# Reading the interface between an antibody and peptidyl-tRNA hydrolase

The starting design is an antibody Fv set against a helix and neighboring loops of a eukaryotic peptidyl-tRNA hydrolase. Every structure and binding outcome here is computed, not measured.

Target: MSASLGLVQYVVVRSDLIAKHGWNVGSLVAQACHACTAAMHRYKDSDDTISYLNDTDHMHKVILGIDGEDKIRDLASLLQSKNVDHYAWLEQPENIITAIATRPYVKEEIKKNFAGLKLLK

Starting design: VH: EVQLLESGGGLVQPGGSLRLSCAASGLTDLLAQMTWVRQAPGKGLEWVSGILWLDGVIYYADSVKGRFTISRDNSKNTLYLQMNSLRAEDTAVYYCAKGDRLKYTLDYWGQGTLVTVSS VL: DIQMTQSPSSLSASVGDRVTITCRSSQGIDRTLAWYQQKPEKAPQSLIYAASNLESGVPSRFSGSGSGTDFTLTISNLQPEDFATYYCQQKQRLAYTFGGGTKVEIK

Backbone model:
Amino acid sequence: MSASLGLVQYVVVRSDLIAKHGWNVGSLVAQACHACTAAMHRYKDSDDTISYLNDTDHMHKVILGIDGEDKIRDLASLLQSKNVDHYAWLEQPENIITAIATRPYVKEEIKKNFAGLKLLK
Amino acid sequence: EVQLLESGGGLVQPGGSLRLSCAASGLTDLLAQMTWVRQAPGKGLEWVSGILWLDGVIYYADSVKGRFTISRDNSKNTLYLQMNSLRAEDTAVYYCAKGDRLKYTLDYWGQGTLVTVSS
Amino acid sequence: DIQMTQSPSSLSASVGDRVTITCRSSQGIDRTLAWYQQKPEKAPQSLIYAASNLESGVPSRFSGSGSGTDFTLTISNLQPEDFATYYCQQKQRLAYTFGGGTKVEIK
């Protein structure tokens, strides 16, 4: 039901952590998981979060890469200014933002905020 | 534009039953919550019940749970509230309202229908 | 379960005054707070969402602020049409929880 209605969670991870900072794939994947879990908890009262979790067999996520902490901080600021509900994961001990996840949204309602980012491949 | 029109209010004795209807037109967001909110004379707003229109997920205020049933008819774009075992404290204007999923608000309201529960 | 405490319950003010209405939640709700205006014998209308964002068509003399647990609605340069009752609101799961209301009377 929710997947057929276009509910997705956008997740943006810092692909430069692997390429430039020596992180392994498991560490990067953990960042995405942190951001997603935190966003779902923070926004558990959203109707879209409730709908998304009402059909867990059909969950969809859009996973995008971003190159650099300055760019992911700019994205967090844009999402805040547009009132797009999200969680920016701050990883310790490095004290850096590593990933952003939105709560579930109808894809068409928020996709413009992510224009110019590419799928993580 | 979304328009909501309640009907079915009236005078009923304690213990009685009444069914409210809310005719909706102009709904474009099928994921939205539809709700009932009531206001007793001279009192504040009290949320009564809500339904996620397509998913059918339902929730009730504790004050009405077990006595009231929310439902909808998708073919008629109509929201219902079946009220059973009515009490004097259920006397209120009942509003139908539509949720805004992005703002966490009730952005469209009907004019309300008065329910009076008295002997 | 989140309770919303609104104060004052009523106030009287003159045209042109600045008035402030407060709303306190029993738990943190970040910025997910709305304000409604209700005129006599009319349905409420959404005025402010996400603590500080004005709905379309709402005059700029209305402003909202706050985050966490403490929120305010301010009306600058009070006008005769602002004579109404104001409610704050938050959402917990599917429930829309309202404050007790503040009646603004022009005197």

Numbering runs sequentially along each chain. Antibody residues are marked HC (heavy chain) or LC (light chain), and unmarked residues are the target's.

HC Leu31 and HC Leu54 cover Leu5 near the target's N-terminus. Along the helix, HC Gln33 and LC Lys91 meet Asp47, HC Leu52 and LC Leu94 flank Ile50, and HC Asp55 hydrogen-bonds to Ser51. CDR-H3 extends toward Asp48, Asp85, Arg103 and Glu109, while CDR-L3 lies along Asp45. Each mutant is built on and compared with the working design, the best so far.

## 1. HC Q33R

HC Q33R is expected to be a much weaker binder. HC Gln33, in CDR-H1, hydrogen-bonds to Asp47, and arginine looks like a natural partner for that carboxylate. The mutant has no reliable pose, however, so contacts cannot explain the loss.

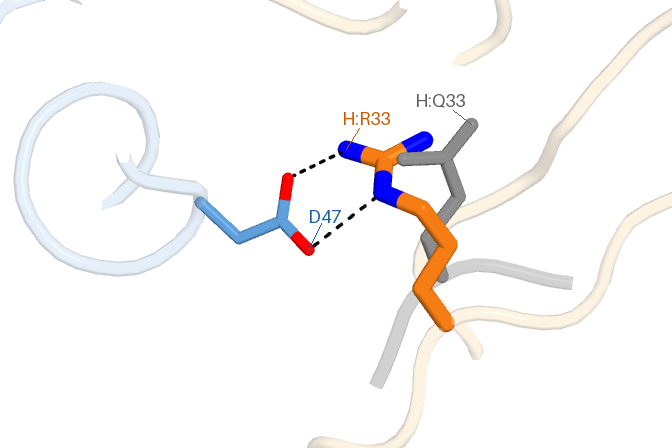
HC Q33R beside Asp47, with the old side chain gray, the new one orange and target residues blue. The close-ups each come from a single predicted structure, whose polar contacts are dashed; the description keeps to bonds found in a majority of the models.

## 2. HC L102F

With HC L102F, predicted binding is essentially unchanged. The CDR-H3 leucine rests against Tyr105, whereas the phenylalanine meets Arg42, Tyr43 and Tyr87 in a different pose. This alternative arrangement brings no advantage, so the starting design stays.

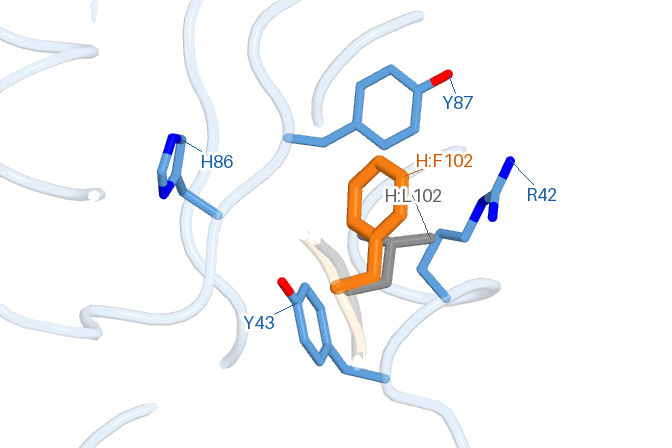
HC L102F with Arg42, Tyr43, His86 and Tyr87, the old binder overlaid on the new pose.

## 3. HC L31D

HC L31D is a far poorer predicted binder. The CDR-H1 leucine lies against Leu5 and Leu7, and the aspartate mutant cannot be placed with confidence. Putting a charge against that hydrophobic patch is probably costly.

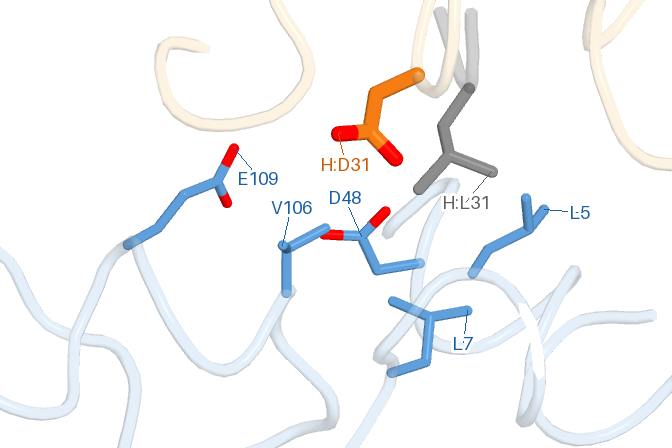
HC L31D overlaid on the earlier pose, with Leu5, Leu7, Asp48, Val106 and Glu109.

## 4. HC Q33R/D55T

HC Q33R/D55T is expected to be a stronger binder and becomes the working design. HC Arg33 now lies against Asp47 and forms a salt bridge in place of the glutamine's hydrogen bond. In CDR-H2, HC Thr55 gives up the aspartate's bond to Ser51 and only grazes Met1, Ser51 and Asn54. HC Leu102 also reaches Glu109, and LC Arg93 settles against Asp45 and Ile50.

Since HC Q33R alone fares badly, the arginine appears to depend on the change at HC 55. Removing a negative charge near an acidic helix may help, but HC D55T is never tested by itself.

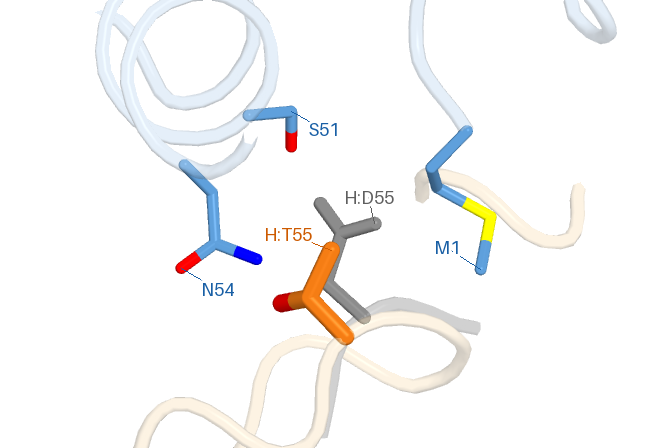
HC D55T with Met1, Ser51 and Asn54.

## 5. HC L102V

HC L102V gives a poorer predicted binder and is set aside. Leucine reaches Tyr105 and Glu109, but valine only brushes Arg103 and Glu109. One carbon shorter, it probably cannot span the gap to the tyrosine.

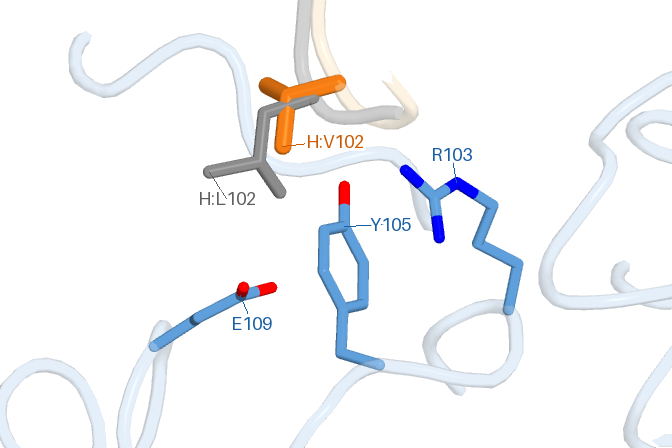
HC L102V with Arg103, Tyr105 and Glu109.

## 6. HC L52S

Expect a much weaker binder from HC L52S. The CDR-H2 leucine sits against Asp47 and Ile50, while serine makes no lasting contact. LC Leu94 picks up Ile50, but HC Leu31 loses Leu7 and HC Arg33 fits less closely against Asp47. The leucine's bulk seems to support its neighbors as well.

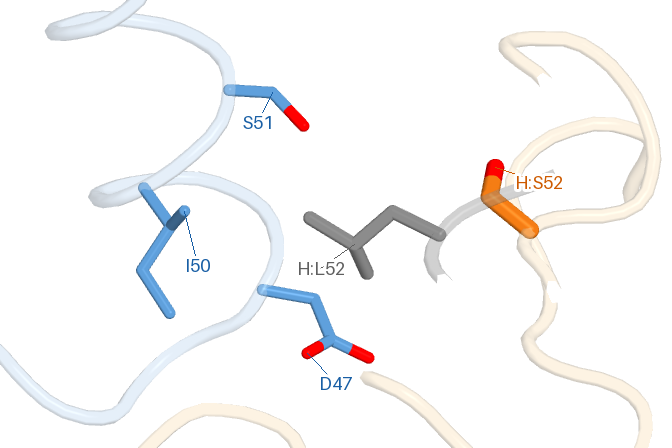
HC L52S with Asp47, Ile50 and Ser51.

## 7. HC L31V with LC R93I

HC L31V with LC R93I is a far poorer predicted binder. Valine shortens the side chain covering Leu5 and Leu7, and isoleucine replaces a CDR-L3 arginine lying along Asp45 and Ile50. No trustworthy pose emerges, and either substitution could be responsible.

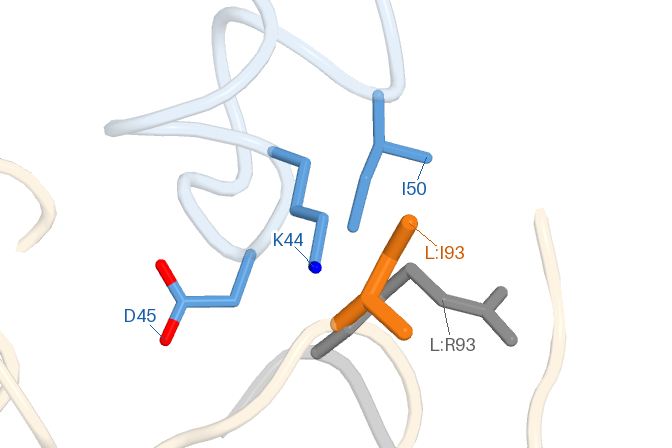
LC R93I with Lys44, Asp45 and Ile50.

## 8. LC R93S

LC R93S is a better predicted binder and is carried forward. Serine only skims Asp45, giving up the arginine's backbone hydrogen bond and its packing against Asp45 and Ile50. The gains lie elsewhere: HC Tyr59 meets Ile50, HC Tyr104 hydrogen-bonds to Ser46, and LC Leu94 rests on Asp45. Meanwhile HC Leu52 leaves Ile50, and LC Lys91 loses its salt bridge to Asp47. A small residue here may let the surrounding loops seat more favorably.

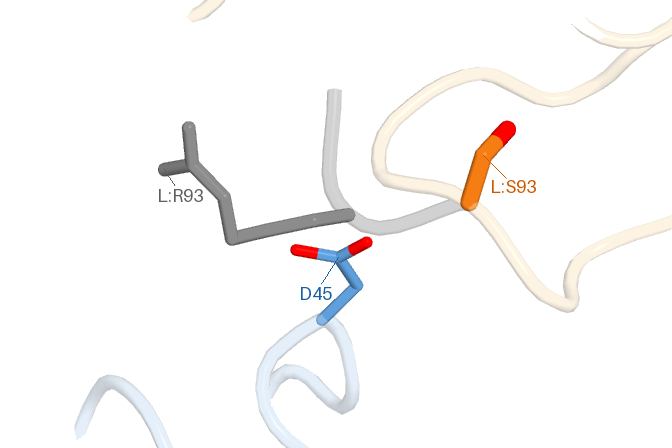
LC R93S with Asp45, the old binder overlaid on the new pose.

## 9. HC L102T with LC Y49N

Combining HC L102T and LC Y49N is expected to give a much weaker binder. Threonine keeps Glu109 but misses Tyr105, and the framework asparagine loses the tyrosine's light touch on Asn83. Despite some new contacts, hydrogen bonds disappear from HC Arg101 to Arg103, LC Asn53 to Asn83, and LC Lys91 to Asp45. Threonine's short reach echoes valine's, though the two substitutions cannot be separated.

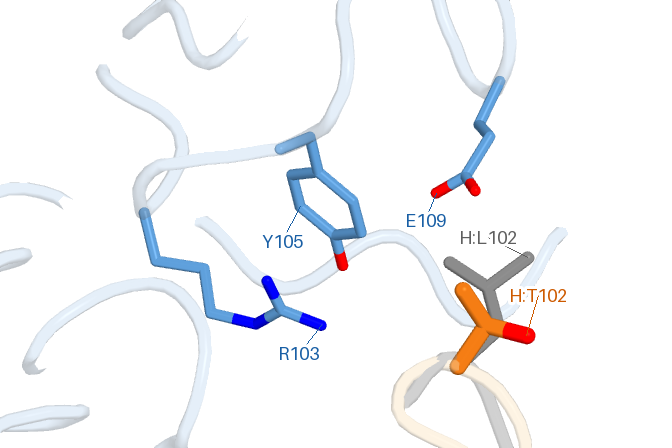
HC L102T with Arg103, Tyr105 and Glu109.

## 10. HC R101I with LC R31K

The HC R101I and LC R31K mutant is a far poorer predicted binder, with no dependable pose. HC Arg101 bridges Asp48 and Glu109, which isoleucine cannot do, while LC Arg31 in CDR-L1 merely grazes Gln80. The missing salt bridges are the likelier cause, although this pair cannot prove it.

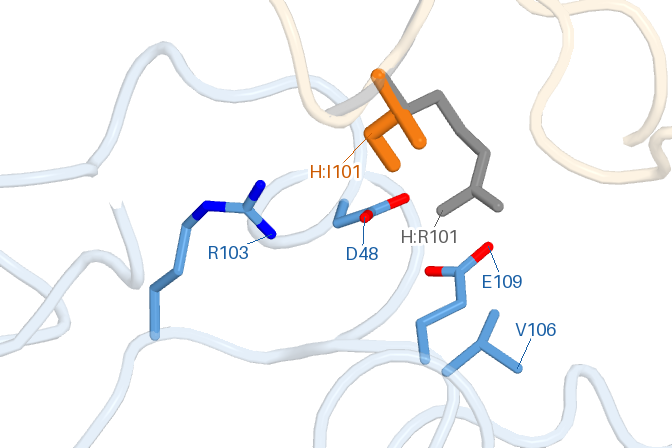
HC R101I overlaid on the earlier pose, with Asp48, Arg103, Val106 and Glu109.

## 11. LC K91T/S93T

LC K91T/S93T is expected to be a weaker binder. LC Lys91 hydrogen-bonds to the backbone of Asp45, and its shorter replacement makes no stable contact. LC Thr93 skims Asp45 much as serine does. The contacts point toward the lost lysine, but extra branching at LC 93 could also contribute.

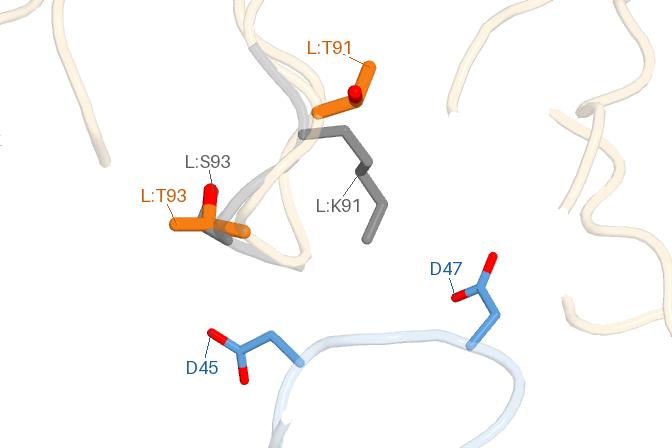
LC K91T/S93T with Asp45 and Asp47.

## 12. HC L31F/R33K

HC L31F/R33K yields a much poorer predicted binder. Phenylalanine keeps Leu5 but trades Leu7 for Val106, while lysine preserves the salt bridge to Asp47. CDR-L3 gains polar contacts, yet HC Tyr59 leaves Ile50, and the hydrogen bonds from HC Arg101 to Arg103 and HC Tyr104 to Ser46 break. Keeping hydrophobicity and charge is apparently not enough, and either change of shape might disturb the fit.

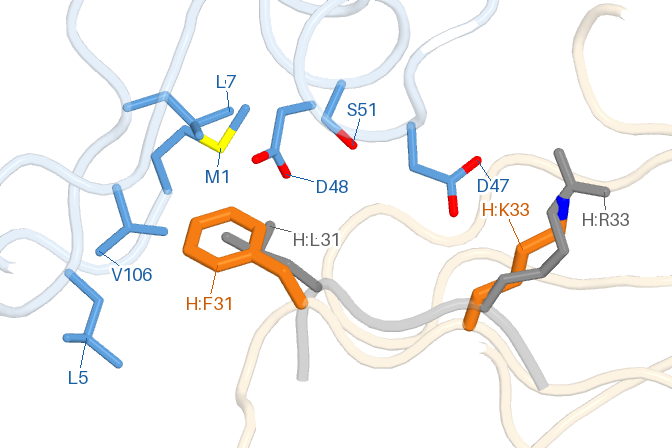
HC L31F/R33K with nearby target residues, including Leu5, Leu7, Asp47 and Val106.

## 13. LC S93H

LC S93H is expected to be a much weaker binder. Where serine hardly reaches Asp45, histidine hydrogen-bonds to it through both backbone and side chain. HC Leu52 regains Ile50 and LC Lys91 regains Asp47, while LC Asn53 loses Asn83. The contacts do not explain so large a drop, though they resemble those with arginine here, hinting that bulk favors a less suitable seating.

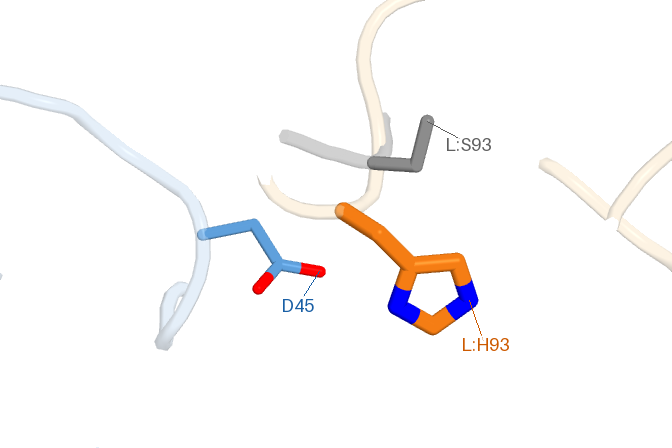
LC S93H with Asp45.

## 14. HC L54V/Y104E

HC L54V/Y104E is a far poorer predicted binder. Valine in CDR-H2 still meets Leu5. In CDR-H3, glutamate only brushes Ser46, losing the tyrosine's hydrogen bonds to Ser46, Asp85 and Arg103, and HC Tyr59 and HC Arg101 also shed contacts. Exchanging the ring for a negative charge near Asp85 is the more plausible cause, but it is not isolated.

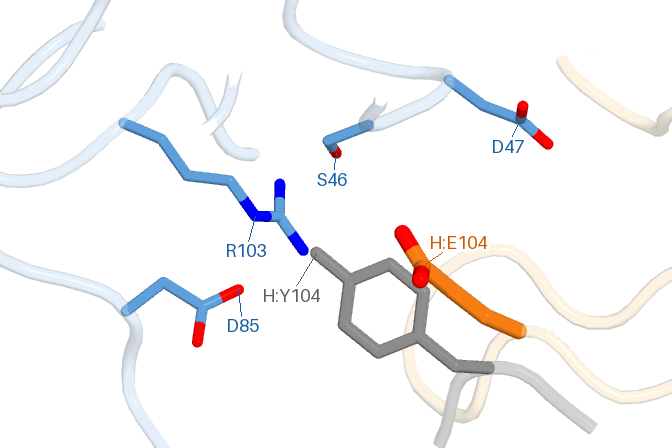
HC Y104E with Ser46, Asp47, Asp85 and Arg103.

## 15. LC R31T

LC R31T is a comparable predicted binder, and the working design stands. The arginine's glancing contact with Gln80 vanishes, suggesting that this position contributes little. That strengthens the suspicion that HC R101I drives the loss in mutant 10.

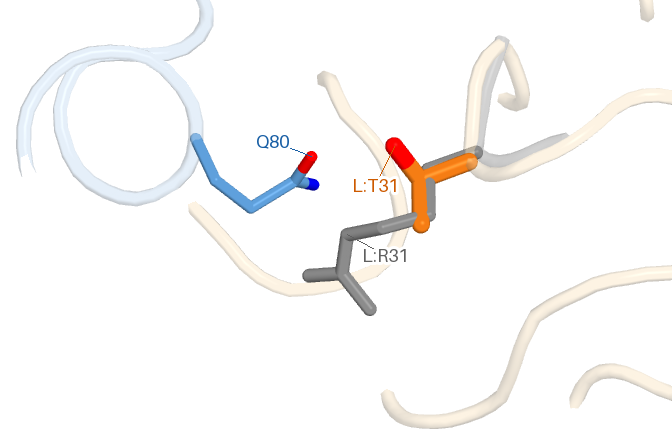
LC R31T with Gln80.

## 16. LC Q92Y

LC Q92Y is expected to be a much weaker binder. The CDR-L3 glutamine lightly touches Arg42 and Asp45, whereas tyrosine presses against Arg42. HC Leu52 regains Ile50, but LC Lys91 loses its bond to the Asp45 backbone. Accommodating the ring may pull its neighbor out of position.

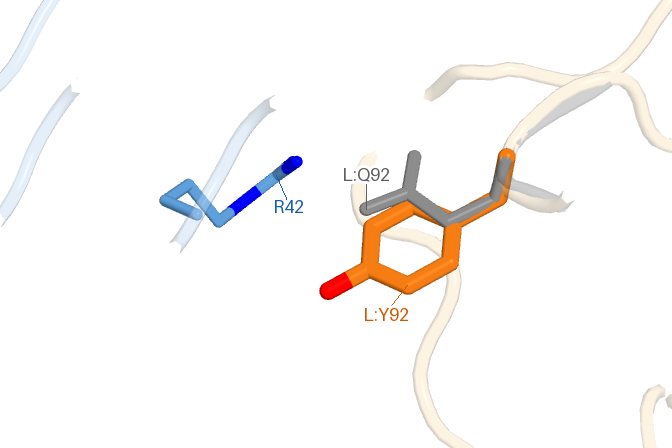
LC Q92Y with Arg42.

## The final design

Mutant 8, carrying HC Q33R/D55T and LC R93S, is the best overall. It is a far better predicted binder than the starting design, and its interface is modelled with confidence.

Final design: VH: EVQLLESGGGLVQPGGSLRLSCAASGLTDLLARMTWVRQAPGKGLEWVSGILWLTGVIYYADSVKGRFTISRDNSKNTLYLQMNSLRAEDTAVYYCAKGDRLKYTLDYWGQGTLVTVSS VL: DIQMTQSPSSLSASVGDRVTITCRSSQGIDRTLAWYQQKPEKAPQSLIYAASNLESGVPSRFSGSGSGTDFTLTISNLQPEDFATYYCQQKQSLAYTFGGGTKVEIK

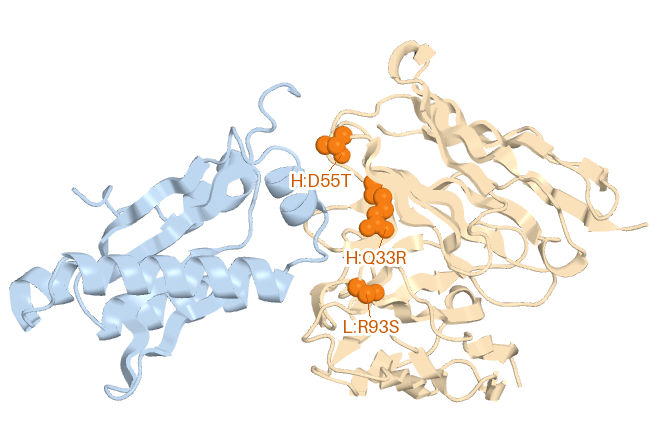
The final complex, with the target pale blue, the binder pale orange and side chains that differ from the start as orange spheres.

## What this target wants

The predictions favor positive charge aimed at the target's acidic residues: HC Arg101 between Asp48 and Glu109, and HC Arg33 at Asp47, provided it is accompanied by HC Thr55. They also favor keeping HC Tyr104 among Ser46, Asp85 and Arg103, and LC Lys91 within reach of the Asp45 backbone, though the evidence for these two and for HC Arg101 comes from paired substitutions.

The nonpolar contacts appear to need reach and shape. Leucine suits HC 31 against Leu5 and Leu7, HC 52 against the helix, and HC 102 against Tyr105, where phenylalanine does about as well in another pose. HC Val57 and HC Tyr59 cover Ile50 in the final model but are untested.

Beside Asp45, the predictions favor a small serine at LC 93, while peripheral LC 31 seems tolerant. They argue against negative charge on the Leu5 patch, shorter side chains at HC 52 or HC 102, and rings at LC 92 or LC 93, even when those rings add contacts of their own.